# Nanobody substitutions against a MerR family regulator

The starting design was a 126-residue nanobody, modelled with its CDR2 and CDR3 loops against a MerR family DNA-binding transcriptional regulator from Candidatus Roizmanbacteria.

Target sequence: MSISTKPVRKISLDDLPDLLTIREVAEILRISPLTIKRWGKKGKLPAIRINSRGDRRYRKEVILRLLGVEEER

Starting nanobody: QVQLVESGGGLVQAGGSLRLSCAASGRTSDNFNRGWFRQAPGKEREIVGAILGNGDYTYYADSVRGRVTISRDYAQNTVYLQMNSLKPEDTAVYYCAARDGALPLGLLRSEPNAYWGQGTQVTVSS

Here is the predicted structure of the unmutated complex.
């Protein structure tokens, strides 16, 4: 019988897809989905609607700028 | 207040490796985002890489991607920068930075609210 340790997850931000789900954004920025939606309505973090249900996607480039790892434009 | 102290710099031949350390003391938490920056003579300070709060996400600048690795020792409150395949253009003063991840996000490369170390010199000879 062996005891395994849950692996520590490490993800390079550059390896993320160009469009992120609200769950991914919430994890990366460590803010609630409610805050993400509010920022979208204010134009700070524009959402891309991808179907008739209005599911949201977010551009990785914007997330990186908010994190301060890329130049703000 | 937070104090950051870099160490591990020095002279190394091209193709060599070096491991920098950034020890943090004071009022820090695991939630702090940590980063490495460098400034070569006559150039603006540029990001080398970053590791976000709990260590789930990393970022590396294109100029060093594939050659550097950031890691964190939570028990020692220390962040490391492992640099391999060093080139003369990597010659610079290397600074570590920390920012409380609970604060509104900002630009790490020029953020006045971030904490900075005094720097450690890395010199890569040809």
């Amino acid at each position: 019988m062996s005891i395994s340790t849950k692996p520590v997850r490490k993800i390079s931000l550059d390896d993320l897809p160009d469009l992120l789900t609200i769950r991914e954004v919430a994890e990366i920025l460590r803010i609630s989905p409610l805050t993400i939606k509010r920022w979208g309505k204010k134009g700070k973090l524009p959402a891309i609607r991808i179907n008739s249900r209005g599911d949201r996607r977010y551009r990785k480039e914007v997330i990186l700028r908010l994190l301060g790892v890329e130049e703000e434009r | 207040q937070v104090q950051l102290v870099e160490s591990g710099g020095g002279l190394v031949q091209a193709g060599g490796s070096l491991r920098l350390s950034c020890a943090a003391s004071g009022r820090t938490s695991d939630n702090f985002n940590r980063g490495w920056f460098r400034q070569a003579p006559g150039k603006e300070r540029e990001i080398v890489g970053a590791i976000l709060g709990n260590g789930d996400y990393t970022y590396y600048a294109d100029s060093v991607r594939g050659r550097v690795t950031i890691s964190r020792d939570y028990a020692q409150n220390t962040v490391y920068l492992q640099m391999n395949s060093l080139k003369p253009e990597d010659t610079a003063v290397y600074y570590c930075a920390a920012r409380d991840g609970a604060l509104p996000l900002g630009l790490l490369r020029s953020e006045p609210n971030a904490y900075w170390g005094q720097g450690t010199q890395v010199t890569v000879s040809s």

Every structure and effect on binding here was computed, so these are presumably reasonable guesses rather than measurements. Numbering is sequential along each chain, not by an antibody scheme.

In CDR2, Asp56 and Thr58 paired their backbone with the target's Ile11, and Thr58 also with Leu13. Tyr57 lay against target Ile11, Leu13, Glu27 and Ile28, hydrogen-bonding to Glu27. CDR1 held target Arg30 through Asn31 and Asn33, while CDR3 reached target Leu66, Gly68 and Glu71. Each variant was built on the best design so far, called the template.

## Gly106→Ser and Leu107→Val

The Gly106→Ser, Leu107→Val variant was predicted to bind about as well as the template. Gly106 had shared a backbone hydrogen bond with target Gly68, which Leu107 only grazed. The variant could not be placed reliably, leaving its contacts unknown, and the starting design stayed.

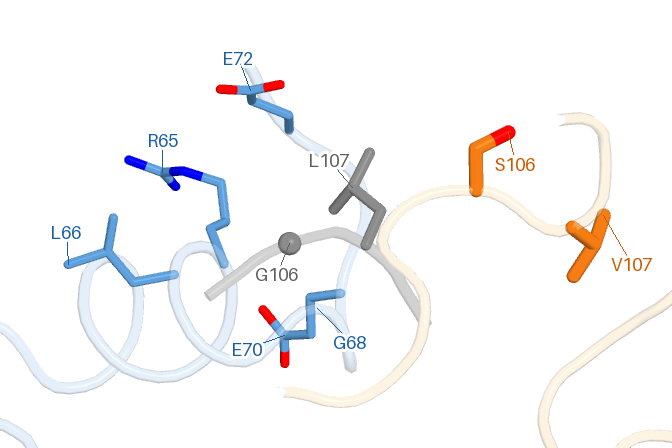
Gly106→Ser and Leu107→Val overlaid on the earlier pose near target Arg65, Leu66 and Gly68, with old side chains gray, new ones orange and target residues blue. Here and below, any dashes link polar atoms that lie close in one sampled model; only those that persist from model to model count as bonds in the text.

## Tyr57→Val and Gly106→Thr

Between the template and the Tyr57→Val, Gly106→Thr variant, the better predicted binder was the template. No dependable pose emerged. Valine is probably too short to cover the target's Ile11, Leu13 and Ile28 as the ring did, although threonine may also have constrained CDR3.

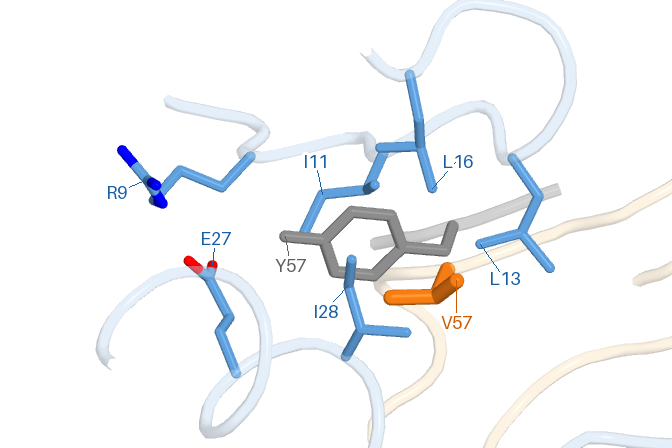
Tyr57→Val beside target Ile11, Leu13, Glu27 and Ile28.

## Gly53→Ala and Gly106→Asn

After Gly53→Ala and Gly106→Asn, the modelled interface was plausibly as stable as before. Ala53 brushed target Arg30 just as glycine had. Asn106 lost the bond to target Gly68, and binder Asn33 lost its bond to Arg30, suggesting that neither bond was critical. The pair was not kept.

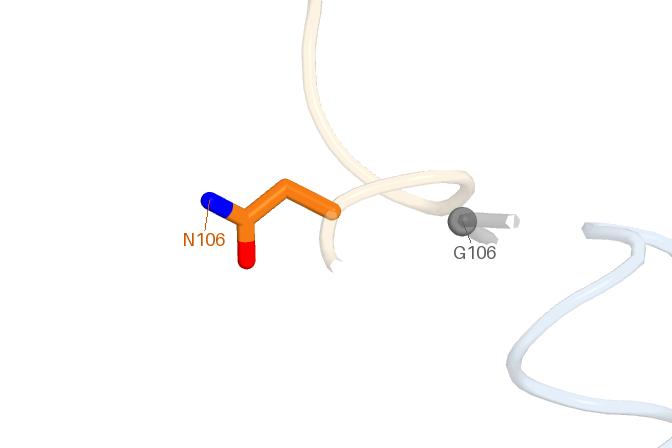
Gly106→Asn with the old binder overlaid on the new pose, and no target residue near enough to draw.

## Tyr59→Ser and Arg109→Leu

With Tyr59→Ser and Arg109→Leu, the nanobody was expected to bind more weakly than the template. Tyr59 had rested on target Asp14 and Val69, and Arg109 had formed a salt bridge with target Glu71. The new pose was uncertain, but removing either the ring or the charge could explain the decline.

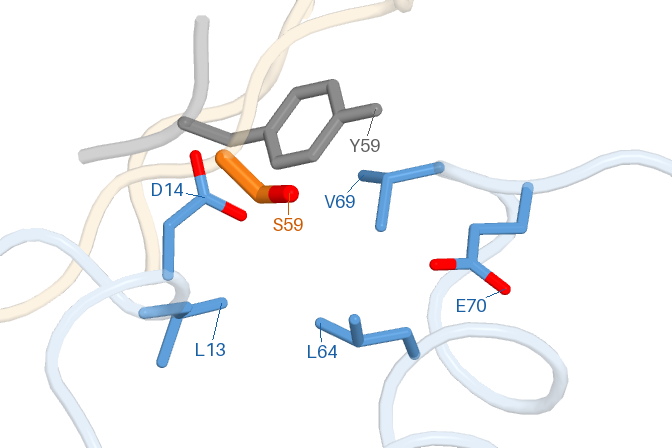
Tyr59→Ser near target Leu13, Asp14 and Val69.

## Asp56→Arg and Pro104→Ala

The Asp56→Arg, Pro104→Ala variant was predicted to bind better and became the template. Asp56 had put a negative charge beside target Glu27. Arginine turned that repulsion into a salt bridge while preserving the backbone bond to target Ile11.

In CDR3, Ala104 lightly touched target Leu29, Ile31 and Trp39, where proline had made no lasting contact. Binder Tyr59 slipped off target Asp14. The charge reversal is the likelier explanation for the gain, but it was not tested alone.

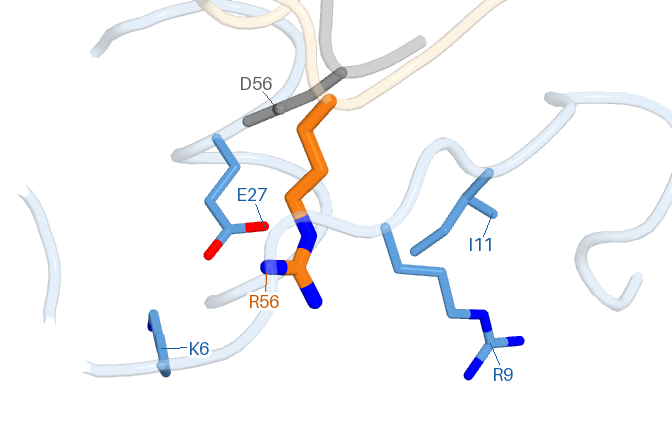
Asp56→Arg beside target Arg9, Ile11 and Glu27.

## Gly53→Ala and Leu103→Ser

Comparing the Gly53→Ala, Leu103→Ser variant with the template, the prediction favored neither. Ala53 kept only a glancing contact with target Arg30, and Ser103 gave up leucine's faint touch on target Leu29. Binder Asp62 also came near the like-charged target Asp14. Both replaced residues had been marginal, which may explain the tie, and the template stayed.

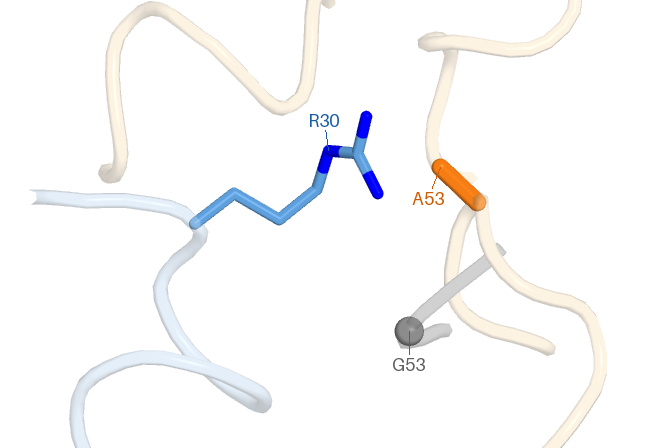
Gly53→Ala near target Arg30, with the old binder overlaid on the new pose.

## Asn31→Asp and Tyr57→Phe

Asn31→Asp with Tyr57→Phe left the computed interface about as stable as before, and neither was adopted. Asp31 added a salt bridge to target Arg30. Phe57 still covered target Ile11, Leu13 and Ile28, but lost contact with Leu16 and the hydrogen bond to Glu27. Either the ring mattered more than its hydroxyl, or the new salt bridge offset the loss.

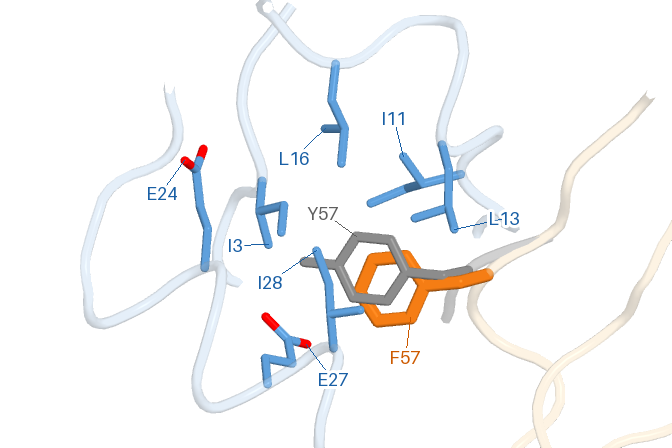
Tyr57→Phe among target Ile11, Leu13, Leu16, Glu27 and Ile28.

## Gly53→Pro, Arg56→Gly, Tyr57→Phe and Ala104→Pro

Combining Gly53→Pro, Arg56→Gly, Tyr57→Phe and Ala104→Pro gave far weaker predicted binding than the template, with no trustworthy pose. Glycine could not form the salt bridge to target Glu27, phenylalanine could not hydrogen-bond to it, and the prolines may have distorted both loops. Phe57 had been tolerated earlier, so it was probably not the sole cause.

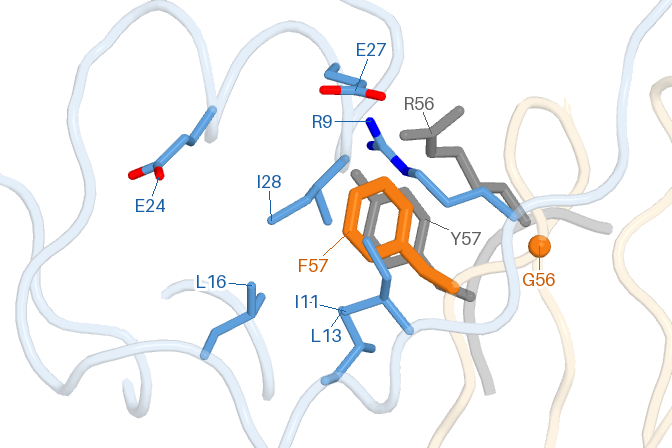
Arg56→Gly and Tyr57→Phe near target Ile11, Leu13, Glu27 and Ile28.

## Gly53→Glu and Tyr57→Thr

The Gly53→Glu, Tyr57→Thr variant was predicted to bind far worse. Its placement was unresolved, so any explanation rests on the template's contacts. Threonine removed the ring from the target's hydrophobic patch, and glutamate may have brought a negative charge too close to target Glu27.

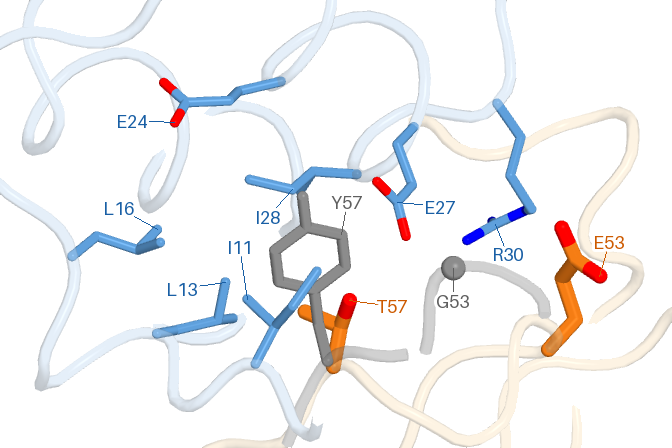
Gly53→Glu and Tyr57→Thr near target Ile11, Glu27, Ile28 and Arg30.

## Gly53→Trp

Of the template and the Gly53→Trp variant, the better predicted binder was the variant, which was carried forward. Glycine had only skimmed target Glu27, Ile28 and Arg30. Tryptophan lay against Arg30 and hydrogen-bonded to the backbone of Glu27.

Elsewhere, binder Leu52 gained contact with target Ile28, Asn54 bonded to Glu27, and Tyr59 returned to Asp14. This substitution came alone, so it earns the credit. A broad indole suits arginine's flat, charged end, and it presumably filled space that alanine could not.

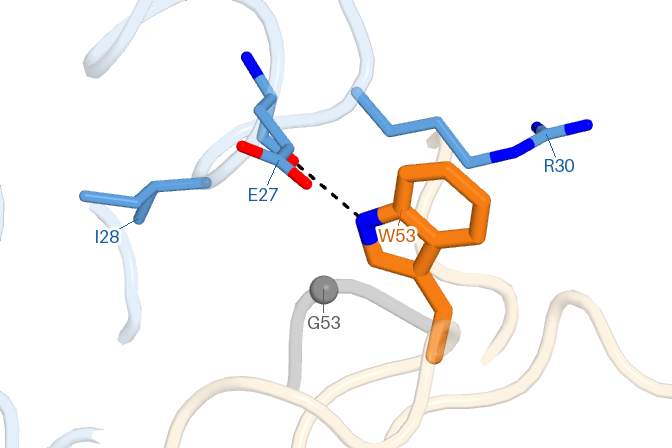
Gly53→Trp beside target Glu27, Ile28 and Arg30, with the old binder overlaid on the new pose.

## Leu52→Trp and Leu108→Gly

After Leu52→Trp and Leu108→Gly, the modelled interface was plausibly more stable, and this became the template. Leu52 had touched target Ile28 and Leu67. Trp52 covered Leu13 and Ile28 and hydrogen-bonded to the Ile28 backbone, which a leucine side chain cannot do. Gly108 gave up only slight contacts with target Leu67 and Gly68.

The pose also shifted. Binder Asp100 gained a backbone bond to target Arg30, and Leu105 replaced Ile47 against target Val69. Trp53 lost its bond to Glu27, and Asn31 no longer packed against Arg30. The larger ring and the more flexible CDR3 could both have contributed.

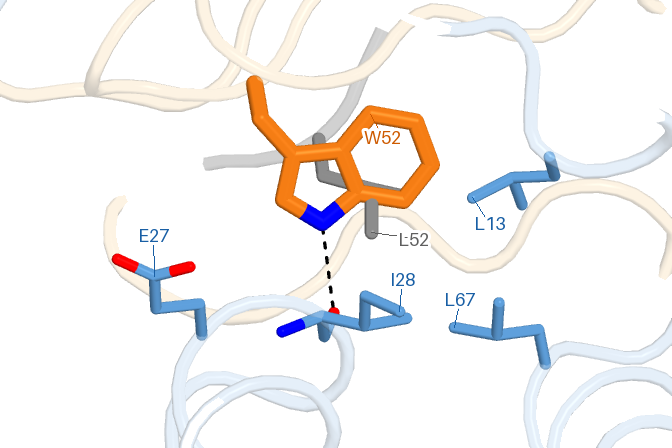
Leu52→Trp among target Leu13, Glu27, Ile28 and Leu67.

## Ala102→Arg, Leu103→Thr, Gly108→Ala and Asn113→Tyr

With Ala102→Arg, Leu103→Thr, Gly108→Ala and Asn113→Tyr, the nanobody was expected to bind more strongly, and all four were carried forward. The pose moved again. Ala108 formed a backbone bond with target Leu67 and nestled against Gly68 and Val69. Thr103 settled on target Ile31, whereas leucine had only brushed Leu67. Arg102 traded alanine's packing on target Leu29 for a slight touch on Arg30, and position 113 remained out of contact.

Binder Ala104 now paired with the backbone of target Leu29, and Trp52 reached Leu67. Gly101 bonded to Arg30 in place of Asn31 and Asp100, while Tyr57 left Leu16. The gain seems to reflect a reseated CDR3, with no single substitution shown to be responsible.

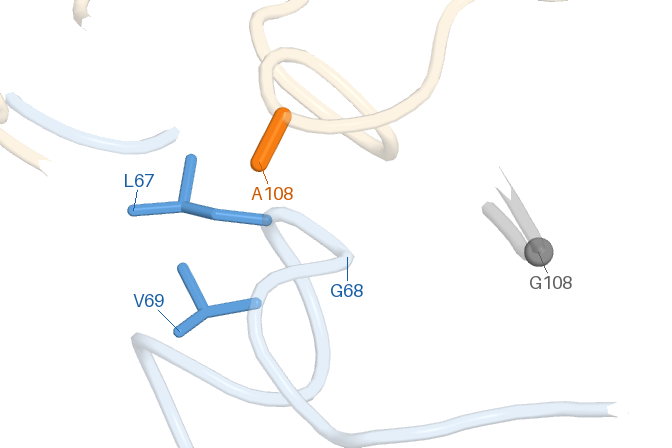
Gly108→Ala beside target Leu67, Gly68 and Val69, with the old binder overlaid on the new pose.

## Tyr57→Lys and Ala104→Gly

The Tyr57→Lys, Ala104→Gly variant was predicted to bind far worse and could not be positioned with confidence. Lysine might complement target Glu27, but it is a poor substitute for a ring over Ile11, Leu13 and Ile28. Glycine also removed the methyl group resting on target Leu29 and may have loosened the backbone pairing there.

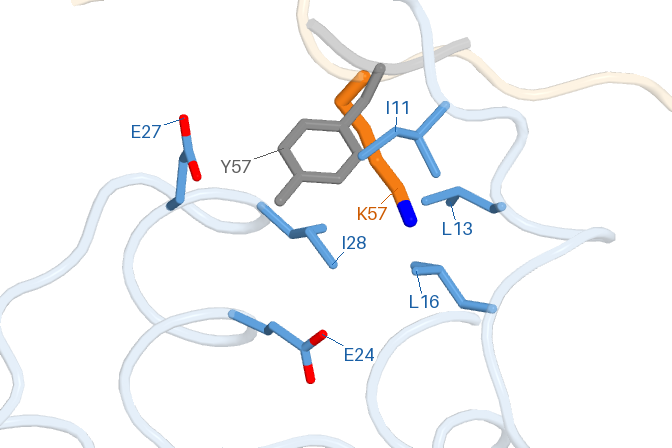
Tyr57→Lys overlaid on the earlier pose, near target Ile11, Leu13, Glu27 and Ile28.

## Arg56→Lys, Gly106→Arg, Leu107→Phe and Arg109→Lys

Between the template and the variant carrying Arg56→Lys, Gly106→Arg, Leu107→Phe and Arg109→Lys, the prediction favored the template. Lys56 kept the salt bridge to target Glu27, Arg106 and Phe107 kept backbone bonds to target Leu66 and Leu67, and Lys109 still touched Gly68. Lys56 and Phe107 even added packing, so the contacts do not explain the decline.

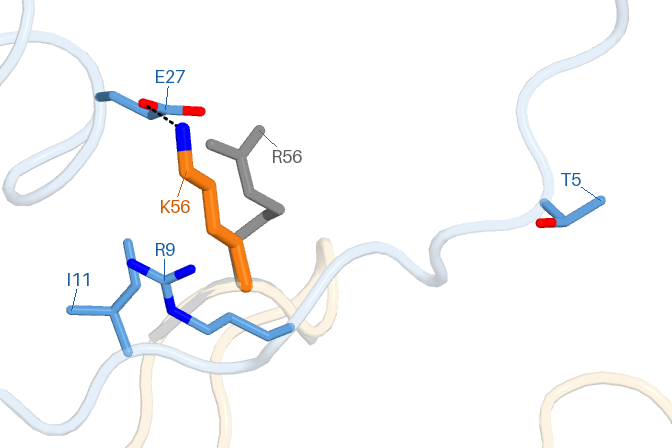
Arg56→Lys beside target Arg9, Ile11 and Glu27.

## Ala108→His

Ala108→His left the computed interface about as stable as before and was not kept. Histidine still touched target Gly68 but lost Val69 and the backbone bond to Leu67. Binder Gly106 switched its bond from Leu66 to Leu67, Asn31 replaced Gly101 at Arg30, and Tyr57 regained Leu16 as Leu105 left Trp39. These exchanges apparently balanced out.

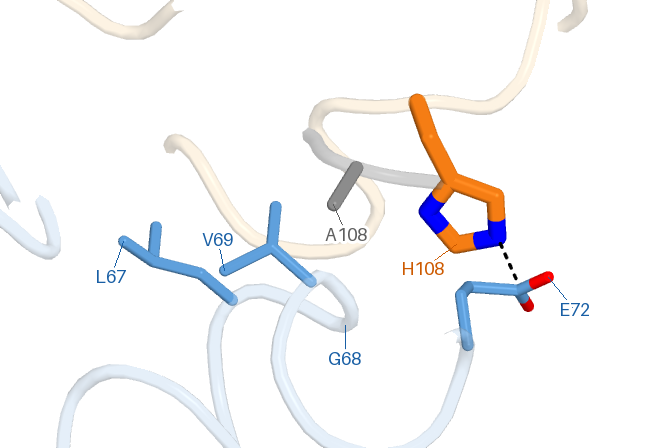
Ala108→His near target Leu67, Gly68 and Val69.

## Ile51→Val, Gly55→Leu, Gly101→Ser and Gly106→Asp

Together, Ile51→Val, Gly55→Leu, Gly101→Ser and Gly106→Asp gave weaker predicted binding than the template. Val51 packed more closely on target Lys10, Leu55 grazed Val8 and Lys10, and Asp106 kept the bond to Leu66. Ser101 lost the backbone bond to target Arg30, though binder Asn31 gained one. The contacts offer little explanation, but replacing three glycines may have strained the loops.

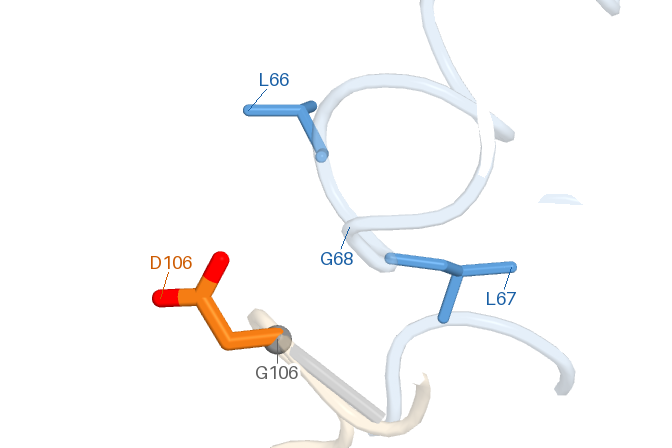
Gly106→Asp beside target Leu66, Leu67 and Gly68.

## The best design and what the target wants

The best design was predicted to bind far better than the start, with a confidently modelled interface. It carried Leu52→Trp, Gly53→Trp, Asp56→Arg, Ala102→Arg, Leu103→Thr, Pro104→Ala, Leu108→Ala and Asn113→Tyr.

Final nanobody: QVQLVESGGGLVQAGGSLRLSCAASGRTSDNFNRGWFRQAPGKEREIVGAIWWNGRYTYYADSVRGRVTISRDYAQNTVYLQMNSLKPEDTAVYYCAARDGRTALGLARSEPYAYWGQGTQVTVSS

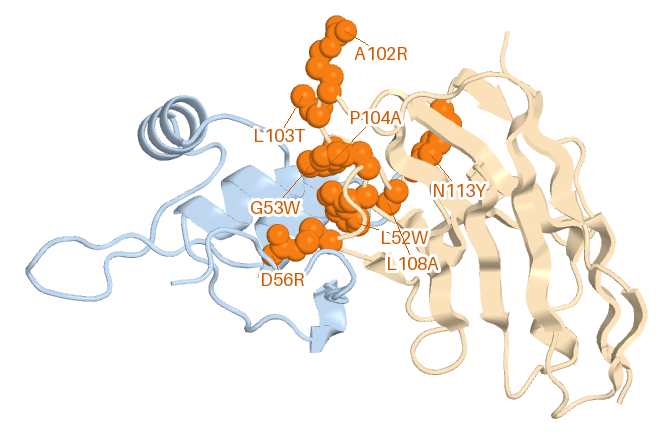
The final complex, with the target pale blue, the binder pale orange and side chains that differ from the start as orange spheres.

The predictions favored an aromatic CDR2, with Trp52 and Tyr57 covering the target's Ile11, Leu13, Ile28 and Leu67, Trp53 against its Arg30, and Tyr59 on Leu13 and Val69. Target Glu27 was best served by a positive charge at binder position 56, alongside hydrogen bonds from Asn54 and Tyr57. Binder positions 56 and 58 anchored this loop through backbone pairing with target Ile11 and Leu13.

In CDR3, the favored design relied largely on backbone bonds, from Gly101 to target Arg30, Ala104 to Leu29, and positions 106 to 108 to Leu66 and Leu67. Small residues suited 101, 104 and 106, while 108 accepted alanine or histidine. Thr103 and Leu105 added packing on target Ile31 and Trp39.

The predictions argue against a negative charge near target Glu27, prolines at binder positions 53 and 104, and charged residues at 106, though each was seen only in combination with other changes. The most consistent warning was at binder position 57, where every variant lacking an aromatic ring was predicted to bind worse.